An aspartate sits on a strand of S-ribosylhomocysteine lyase from Actinomycetes, a negative charge flanked in the sequence by two hydrophobic residues. The surface around it was the target of a 67-residue helical minibinder.

Target sequence: MTDTPQKMNVESFNLDHRAVAAPFVRIADRKELPGGDVLVKYDVRFKQPNVEHLEMPTVHSLEHMLAEHLRNHTDALIDFSPMGCQTGFYALMLNVETEDFLEILEKGLNDVLNATEVPAANEVQCGWGESHSLEGAKEAARELLSKRAEWNQVMAA

Starting binder: QRTYDFRTRAGREEGRADLLAIFRRREGPDYDPKYLDRYFDILPAEALADIVAAVQAMDAGHRAFFQ

Structure prediction before any mutation:
């Protein structure tokens, strides 16, 4: 009987993007699929929008590493892609609520810290090999992990 | 965006192959996220349609970013 909205556009709803304080993890979009599954897009924000950004080799390496390493801890990661502004990534998850996603993310970031290489990094001998940075990826992962207790605190105090 | 018939095995394989091609373009030709087989075997046709559309939309942004 009750027609209750089953999805919310969290990103646009009551959020002032100027008031956010990176790093954080938030729901950018939530959609109930036919059949009752839930598709959630997480905003994994490393750097403060309009203030700083990750360097491209770091973004490229993190994309490869987290696309693989997160999948070691979950079967629910559908897609993982950088944002155009180079401050973070989207993670598209199936049936994973925020607290479980934070645990999955923490494990994947620890895998980055422990890795000795970037997956599929050396596809071209000249020019392209410089598009990755293992140490840049580790530095970014270390910084995000250092703020673990604050990940769900999206708004600036 | 391609139309798939996810009520059939052939349509499911077509969608799976297209998503796998997206991921392999990014991560290399040997990349094989095994969960993809499970999803295309188990999920309802309509849920697969929404998932594939979401991945393709994110892929358009991803391709623009790295080109």
């Amino acid at each position: 009987m009750t027609d209750t909205p089953q999805k919310m556009n969290v990103e646009s709803f009551n959020l002032d993007h100027r008031a956010v304080a990176a790093p954080f993890v938030r729901i950018a979009d939530r959609k109930e699929l036919p059949g009752g599954d839930v598709l959630v897009k997480y905003d994994v924000r490393f750097k403060q929008p309009n203030v700083e950004h990750l360097e491209m080799p770091t973004v490229h390496s993190l994309e490869h590493m987290l696309a693989e390493h997160l999948r070691n801890h979950t079967d629910a990661l559908i897609d993982f892609s950088p944002m155009g502004c180079q401050t973070g990534f989207y993670a598209l998850m199936l049936n994973v609520e925020t607290e479980d996603f934070l645990e999955i993310l923490e494990k994947g970031l620890n895998d980055v810290l422990n890795a000795t290489e970037v997956p599929a990094a050396n596809e071209v001998q000249c020019g392209w090999g410089e598009s990755h940075s293992l140490e840049g990826a580790k530095e970014a992962a270390r910084e995000l992990l250092s703020k673990r207790a604050e990940w769900n605190q999206v708004m600036a105090a | 965006q391609r139309t798939y018939d996810f009520r059939t095995r052939a349509g499911r394989e077509e969608g799976r192959a297209d998503l796998l091609a997206i991921f392999r373009r990014r991560e290399g030709p040997d990349y094989d996220p095994k969960y993809l087989d499970r999803y295309f075997d188990i999920l309802p046709a309509e849920a697969l349609a929404d998932i594939v559309a979401a991945v393709q939309a994110m892929d358009a942004g991803h391709r623009a970013f790295f080109q």

The aspartate, D79, formed a salt bridge with R26 of the binder's first helix, while the binder's third helix ran across the neighbouring strands. All structures and outcomes here were computed, with the effect of each replacement inferred from a predicted interface rather than measured. Each mutant was compared with the reference, the best design up to that point.

The interface after P33V and V55F was plausibly far less stable. In the reference, P33 on helix 2 only grazed target R71, and V55 on helix 3 rested against target D79. The mutant could not be placed reliably. Phenylalanine may have been too bulky, though the lost proline could also have mattered.

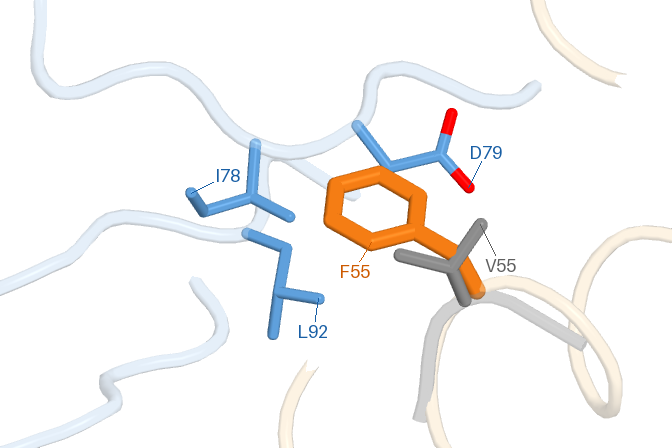
V55F overlaid on the reference pose near target I78, D79 and L92, with the old side chain gray, the new one orange and target residues blue. Only one of the repeated predictions is pictured each time, with dashes for its possible hydrogen bonds; the text counts only contacts that most of the models share.

With F23Y and F66A, predicted affinity worsened sharply. F23 on helix 1 had brushed target I78 and D79, while F66 on helix 3 had covered target M56, H60 and P82. No dependable pose emerged, perhaps because alanine left that patch bare, although the replacements were not tested separately.

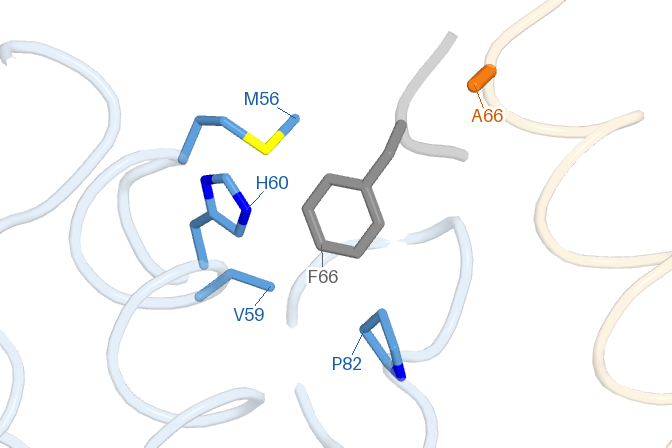
F66A overlaid on the reference pose near target M56, V59, H60 and P82.

Introduced into the reference, R26H produced a large loss in modelled binding. The arginine had paired with target D79 and made a backbone hydrogen bond with target H64. Histidine is shorter and mostly neutral, and the mutant's uncertain placement suggested that the starting interface could not spare those contacts.

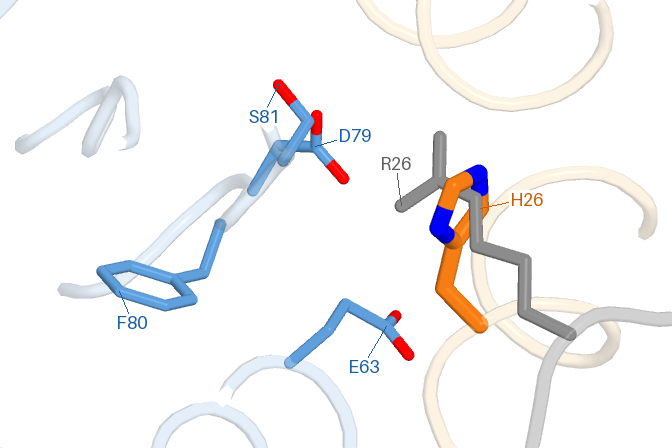
R26H beside target E63, D79, F80 and S81.

Against the reference, E27G was predicted to make a much poorer binder. E27 on helix 1 had sat near the like charge of target E63, so its contacts did not explain the loss. Glycine may have loosened the helix, and no convincing complex was obtained.

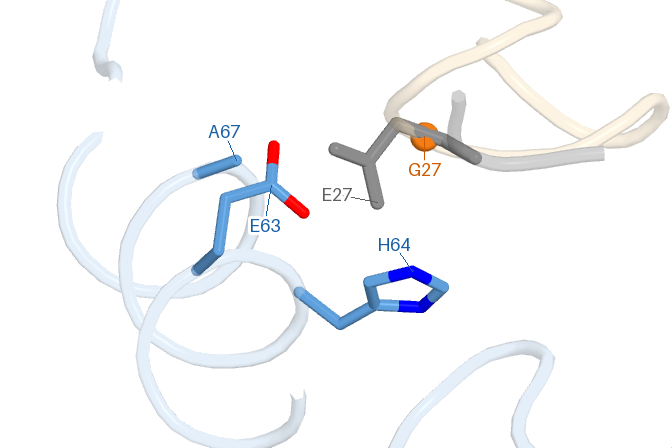
E27G overlaid on the reference pose near target E63, H64 and A67.

Calculations indicated that Y31Q strongly disfavored complex formation. This loop tyrosine had hydrogen-bonded to target R71 and the backbone of target A67, whereas the mutant had no well-defined pose. Glutamine can form hydrogen bonds too, so the missing ring was a possible cause.

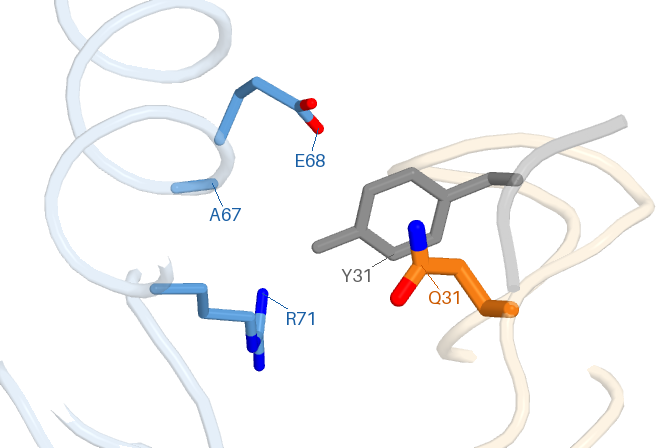
Y31Q beside target A67, E68 and R71.

A54E tended to improve predicted binding greatly. The alanine on helix 3 had scarcely reached target L39 and L92. Glutamate lay against target L92 and K41 and formed a salt bridge with the lysine, which probably outweighed binder Y35's lost packing on target R71. This mutant became the reference.

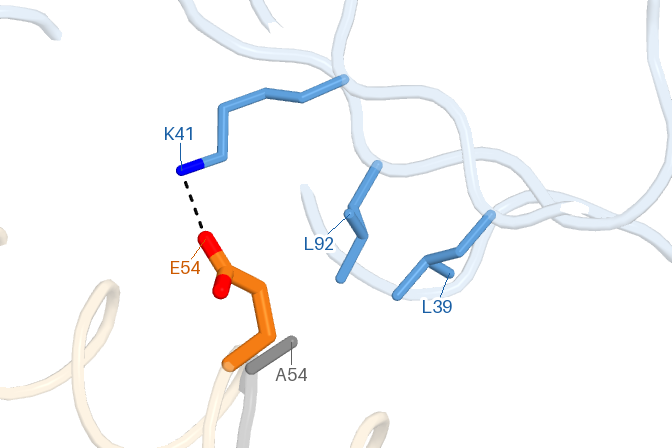
A54E beside target L39, K41 and L92.

After D50K and E54R, the modelled interface was far less stable. The two helix 3 acids had formed salt bridges with target K31 and K41, respectively. Reversing both charges presumably turned attraction into repulsion, although the mutant's position was too uncertain to show it.

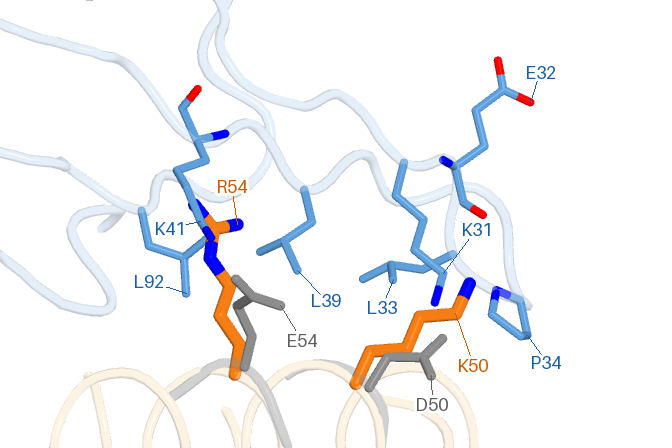
D50K and E54R overlaid on the reference pose near target K31, L33, K41 and L92.

Next came R26K with M58F, and predicted affinity fell steeply. R26 had paired with target D79, and M58 on helix 3 had nestled against target D79, Y90 and L92. Lysine offers fewer hydrogen bonds than arginine, and phenylalanine is stiffer than methionine. The pose was unresolved, and either could have been responsible.

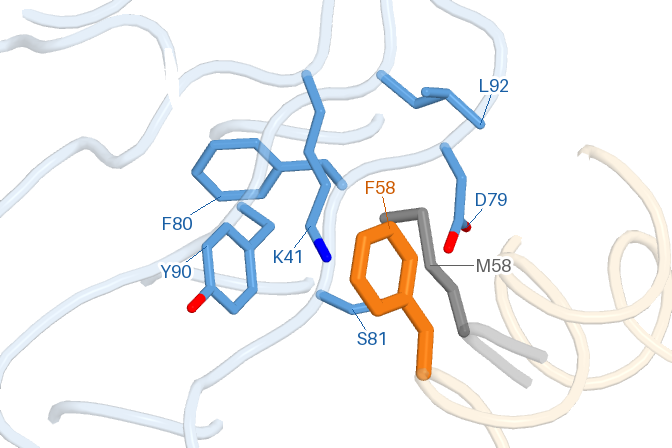
M58F beside target K41, D79, Y90 and L92.

Placed in the reference, E27Y produced a loss in computed binding. Tyrosine removed the charge conflict with target E63, lay against target E63, H64 and A67, and hydrogen-bonded to the backbone of target F80. Accommodating it seemed costly elsewhere: binder Y31 lost its hydrogen bond to target A67, and binder Y35 and V55 left target D75 and D79, respectively.

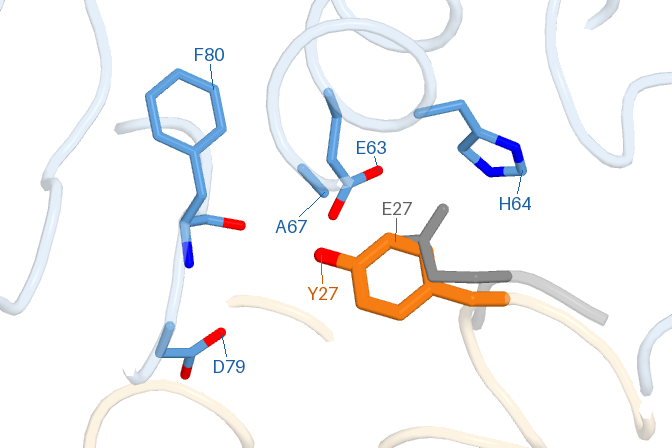
E27Y beside target E63, H64, A67 and F80.

Y35K was predicted to leave a far poorer binder than the reference. The helix 2 tyrosine had leaned on target D75. Lysine formed a salt bridge there, but also lay against the positive target R71, and binder Y31 lost its hydrogen bond to target A67. The new ion pair apparently could not make up for the ring and the rearrangement.

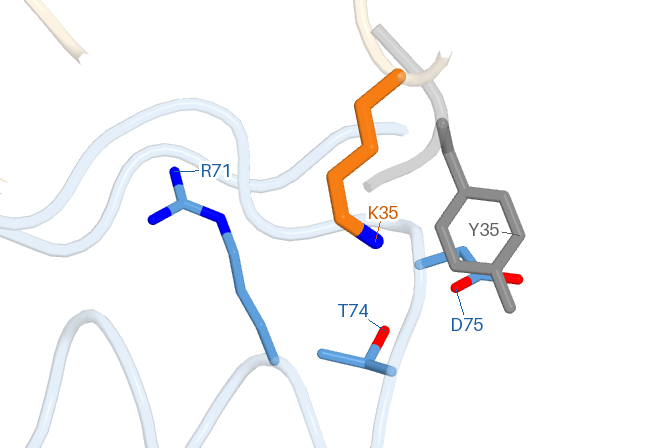
Y35K beside target R71, T74 and D75.

By calculation, Y35R with M58F heavily disfavored the complex. Arginine traded packing on target D75 for a place beside the like charge of target R71. Phenylalanine kept the methionine's partners and added target K41, F80 and S81. Repulsion or crowding may have dominated, since a longer list of contacts need not mean a better fit.

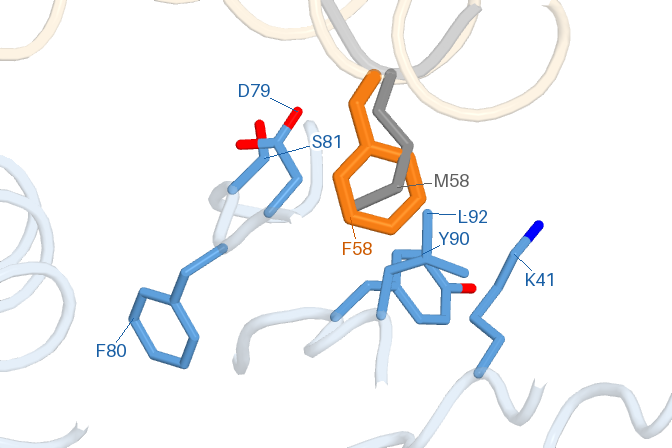
M58F beside target K41, D79, F80, S81, Y90 and L92.

Y31F tended to leave predicted binding about the same, and was not kept. The tyrosine's hydrogen bonds disappeared, but the ring rested on target R71, which also gained a salt bridge from binder E27. Set beside Y31Q, made in an earlier background, this suggested that the ring mattered more than the hydroxyl.

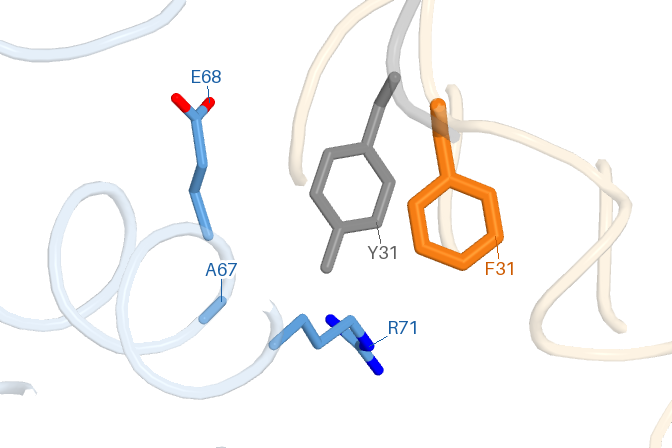
Y31F beside target A67, E68 and R71.

The modelled interface after I42R and G61E was more stable. Neither original residue had held a steady contact. R42 on helix 2 now formed a salt bridge with target D37, and E61 on helix 3 hydrogen-bonded to the backbone of target G84. Binder E27 also moved from target E63 to pair with target R71. Either replacement could have driven the gain, and both entered the reference.

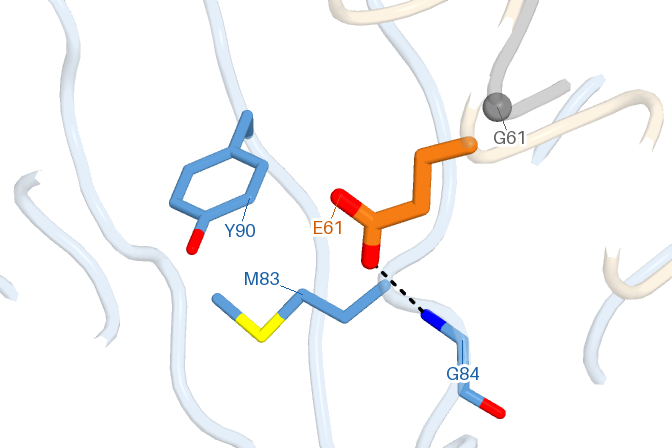
G61E beside target M83, G84 and Y90.

For L43Y with M58D, expected affinity worsened greatly. In the binder's loop, tyrosine kept leucine's contact with target D37 and added a hydrogen bond. D58 paired with target K41, but gave up packing on target Y90 and L92 and sat near the like charge of target D79, making it the likelier liability.

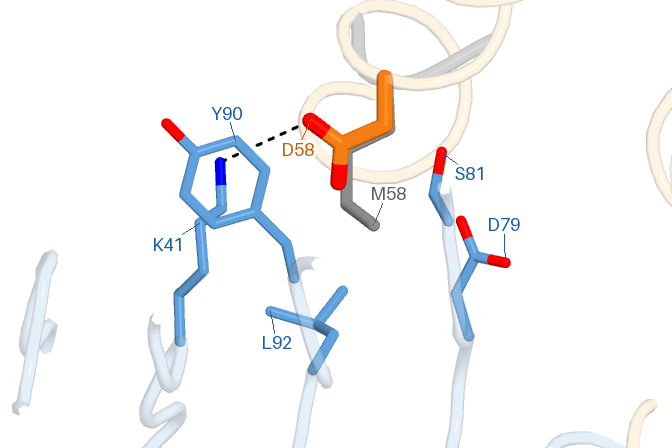
M58D beside target K41, D79, Y90 and L92.

Added to the reference, A47L and I51L produced a large drop in predicted binding. On helix 3, L47 reached target D37 and L94, while binder R42 and L43 lost hold of that aspartate. L51 kept target I78 but lost the isoleucine's contacts with target L33 and L39. Shape apparently mattered here as well as hydrophobicity.

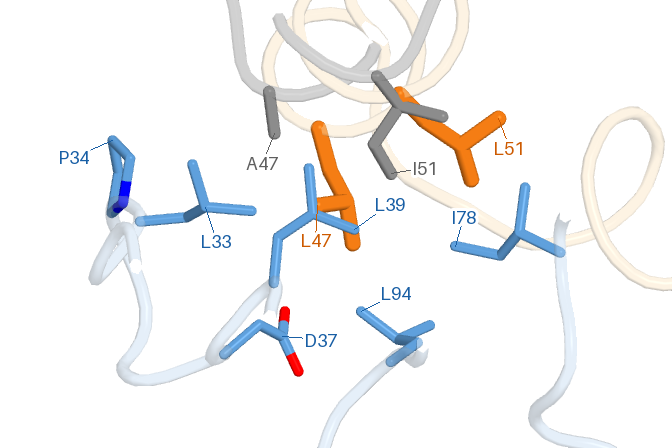
A47L and I51L beside target L33, D37, L39, I78 and L94.

Against the reference, R26H with D50I was predicted to make a better binder. Histidine exchanged the salt bridge to target D79 for a hydrogen bond and packed against target D79 and S81. D50 had touched only target L33 in this reference, whereas I50 spread over target K31, L33 and P34. Because R26H alone had fared badly in the starting design, either I50 compensated or the intervening replacements made histidine acceptable. Both were carried forward.

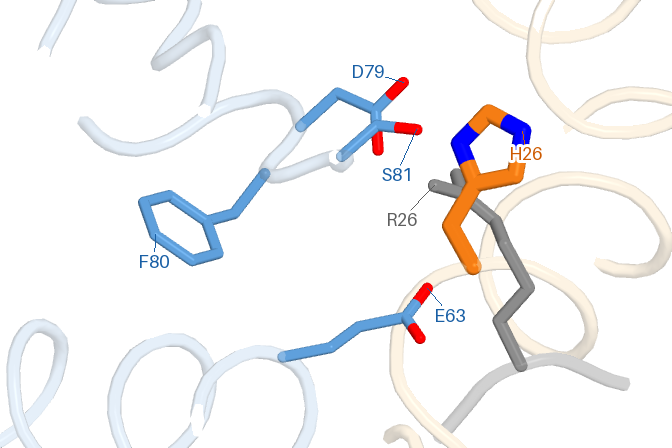
R26H near target E63, D79, F80 and S81.

With Y39L and L43K, the predicted interface was much less stable. Y39 on helix 2 had lain across target I78 and L94, and L43 against target D37. Lysine might have suited that acid, but no trustworthy pose resulted, possibly because both positions lost hydrophobic surface.

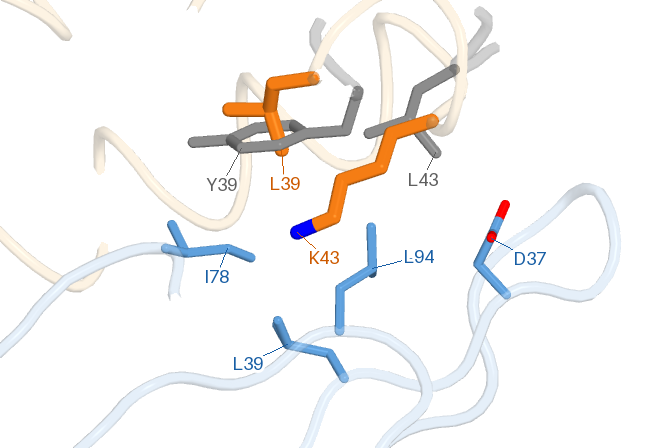
Y39L and L43K overlaid on the reference pose near target D37, L39, I78 and L94.

F23D and F66V were made together, and computed affinity dropped sharply. The rings had covered target I78 and D79 and the target patch around M56 and P82, respectively. Neither new side chain kept a steady contact, the binder shifted, and its H26 left target D79 and S81. Lost packing, perhaps with repulsion between binder D23 and target D79, was the probable cause.

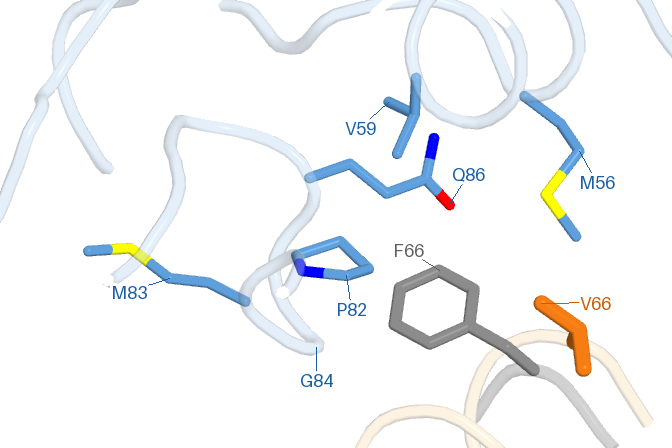
F66V beside target M56, V59, P82, M83, G84 and Q86.

The best design overall carried R26H, I42R, D50I, A54E and G61E. It was predicted to bind far better than the start, with a confidently modelled interface.

Best binder: QRTYDFRTRAGREEGRADLLAIFRRHEGPDYDPKYLDRYFDRLPAEALAIIVAEVQAMDAEHRAFFQ

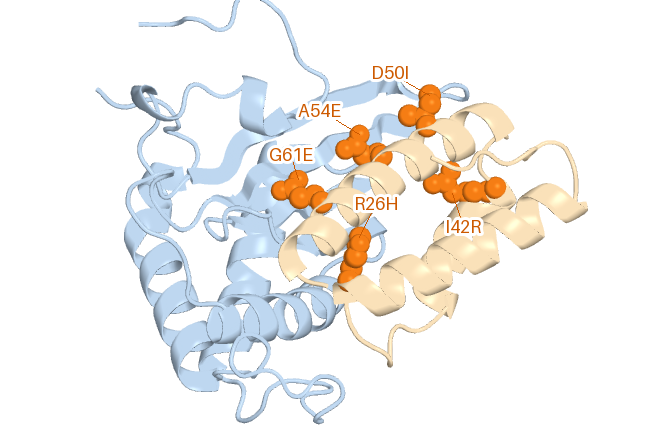
The whole complex, with the target pale blue, the binder pale orange and side chains that differ from the start as orange spheres.

For this target, the predictions favored closely fitted hydrophobic side chains: binder F23 and Y39 around target I78, binder A47, I50 and I51 around target L33, a flexible M58 against target Y90 and L92, and an aromatic F66 by target M56 and P82. These preferences came from paired replacements, so their individual weights remained uncertain.

Around that packing, the predictions favored complementary polar groups: binder E54 for target K41, the only gain isolated to one replacement, along with R42 for target D37, E27 for target R71 and E61 for the backbone of target G84. Target D79 was best met by a hydrogen-bonding side chain at binder position 26, with histidine favored only alongside other replacements, and binder positions 31 and 35 did best with aromatic rings. The changes to avoid in the binder were glycine or tyrosine at 27 and positive charge at 35, and, on the evidence of paired replacements, positive charges at 50 and 54, acids at 23 or 58, phenylalanine at 55 or 58, leucines at 47 and 51, and a small side chain at 66.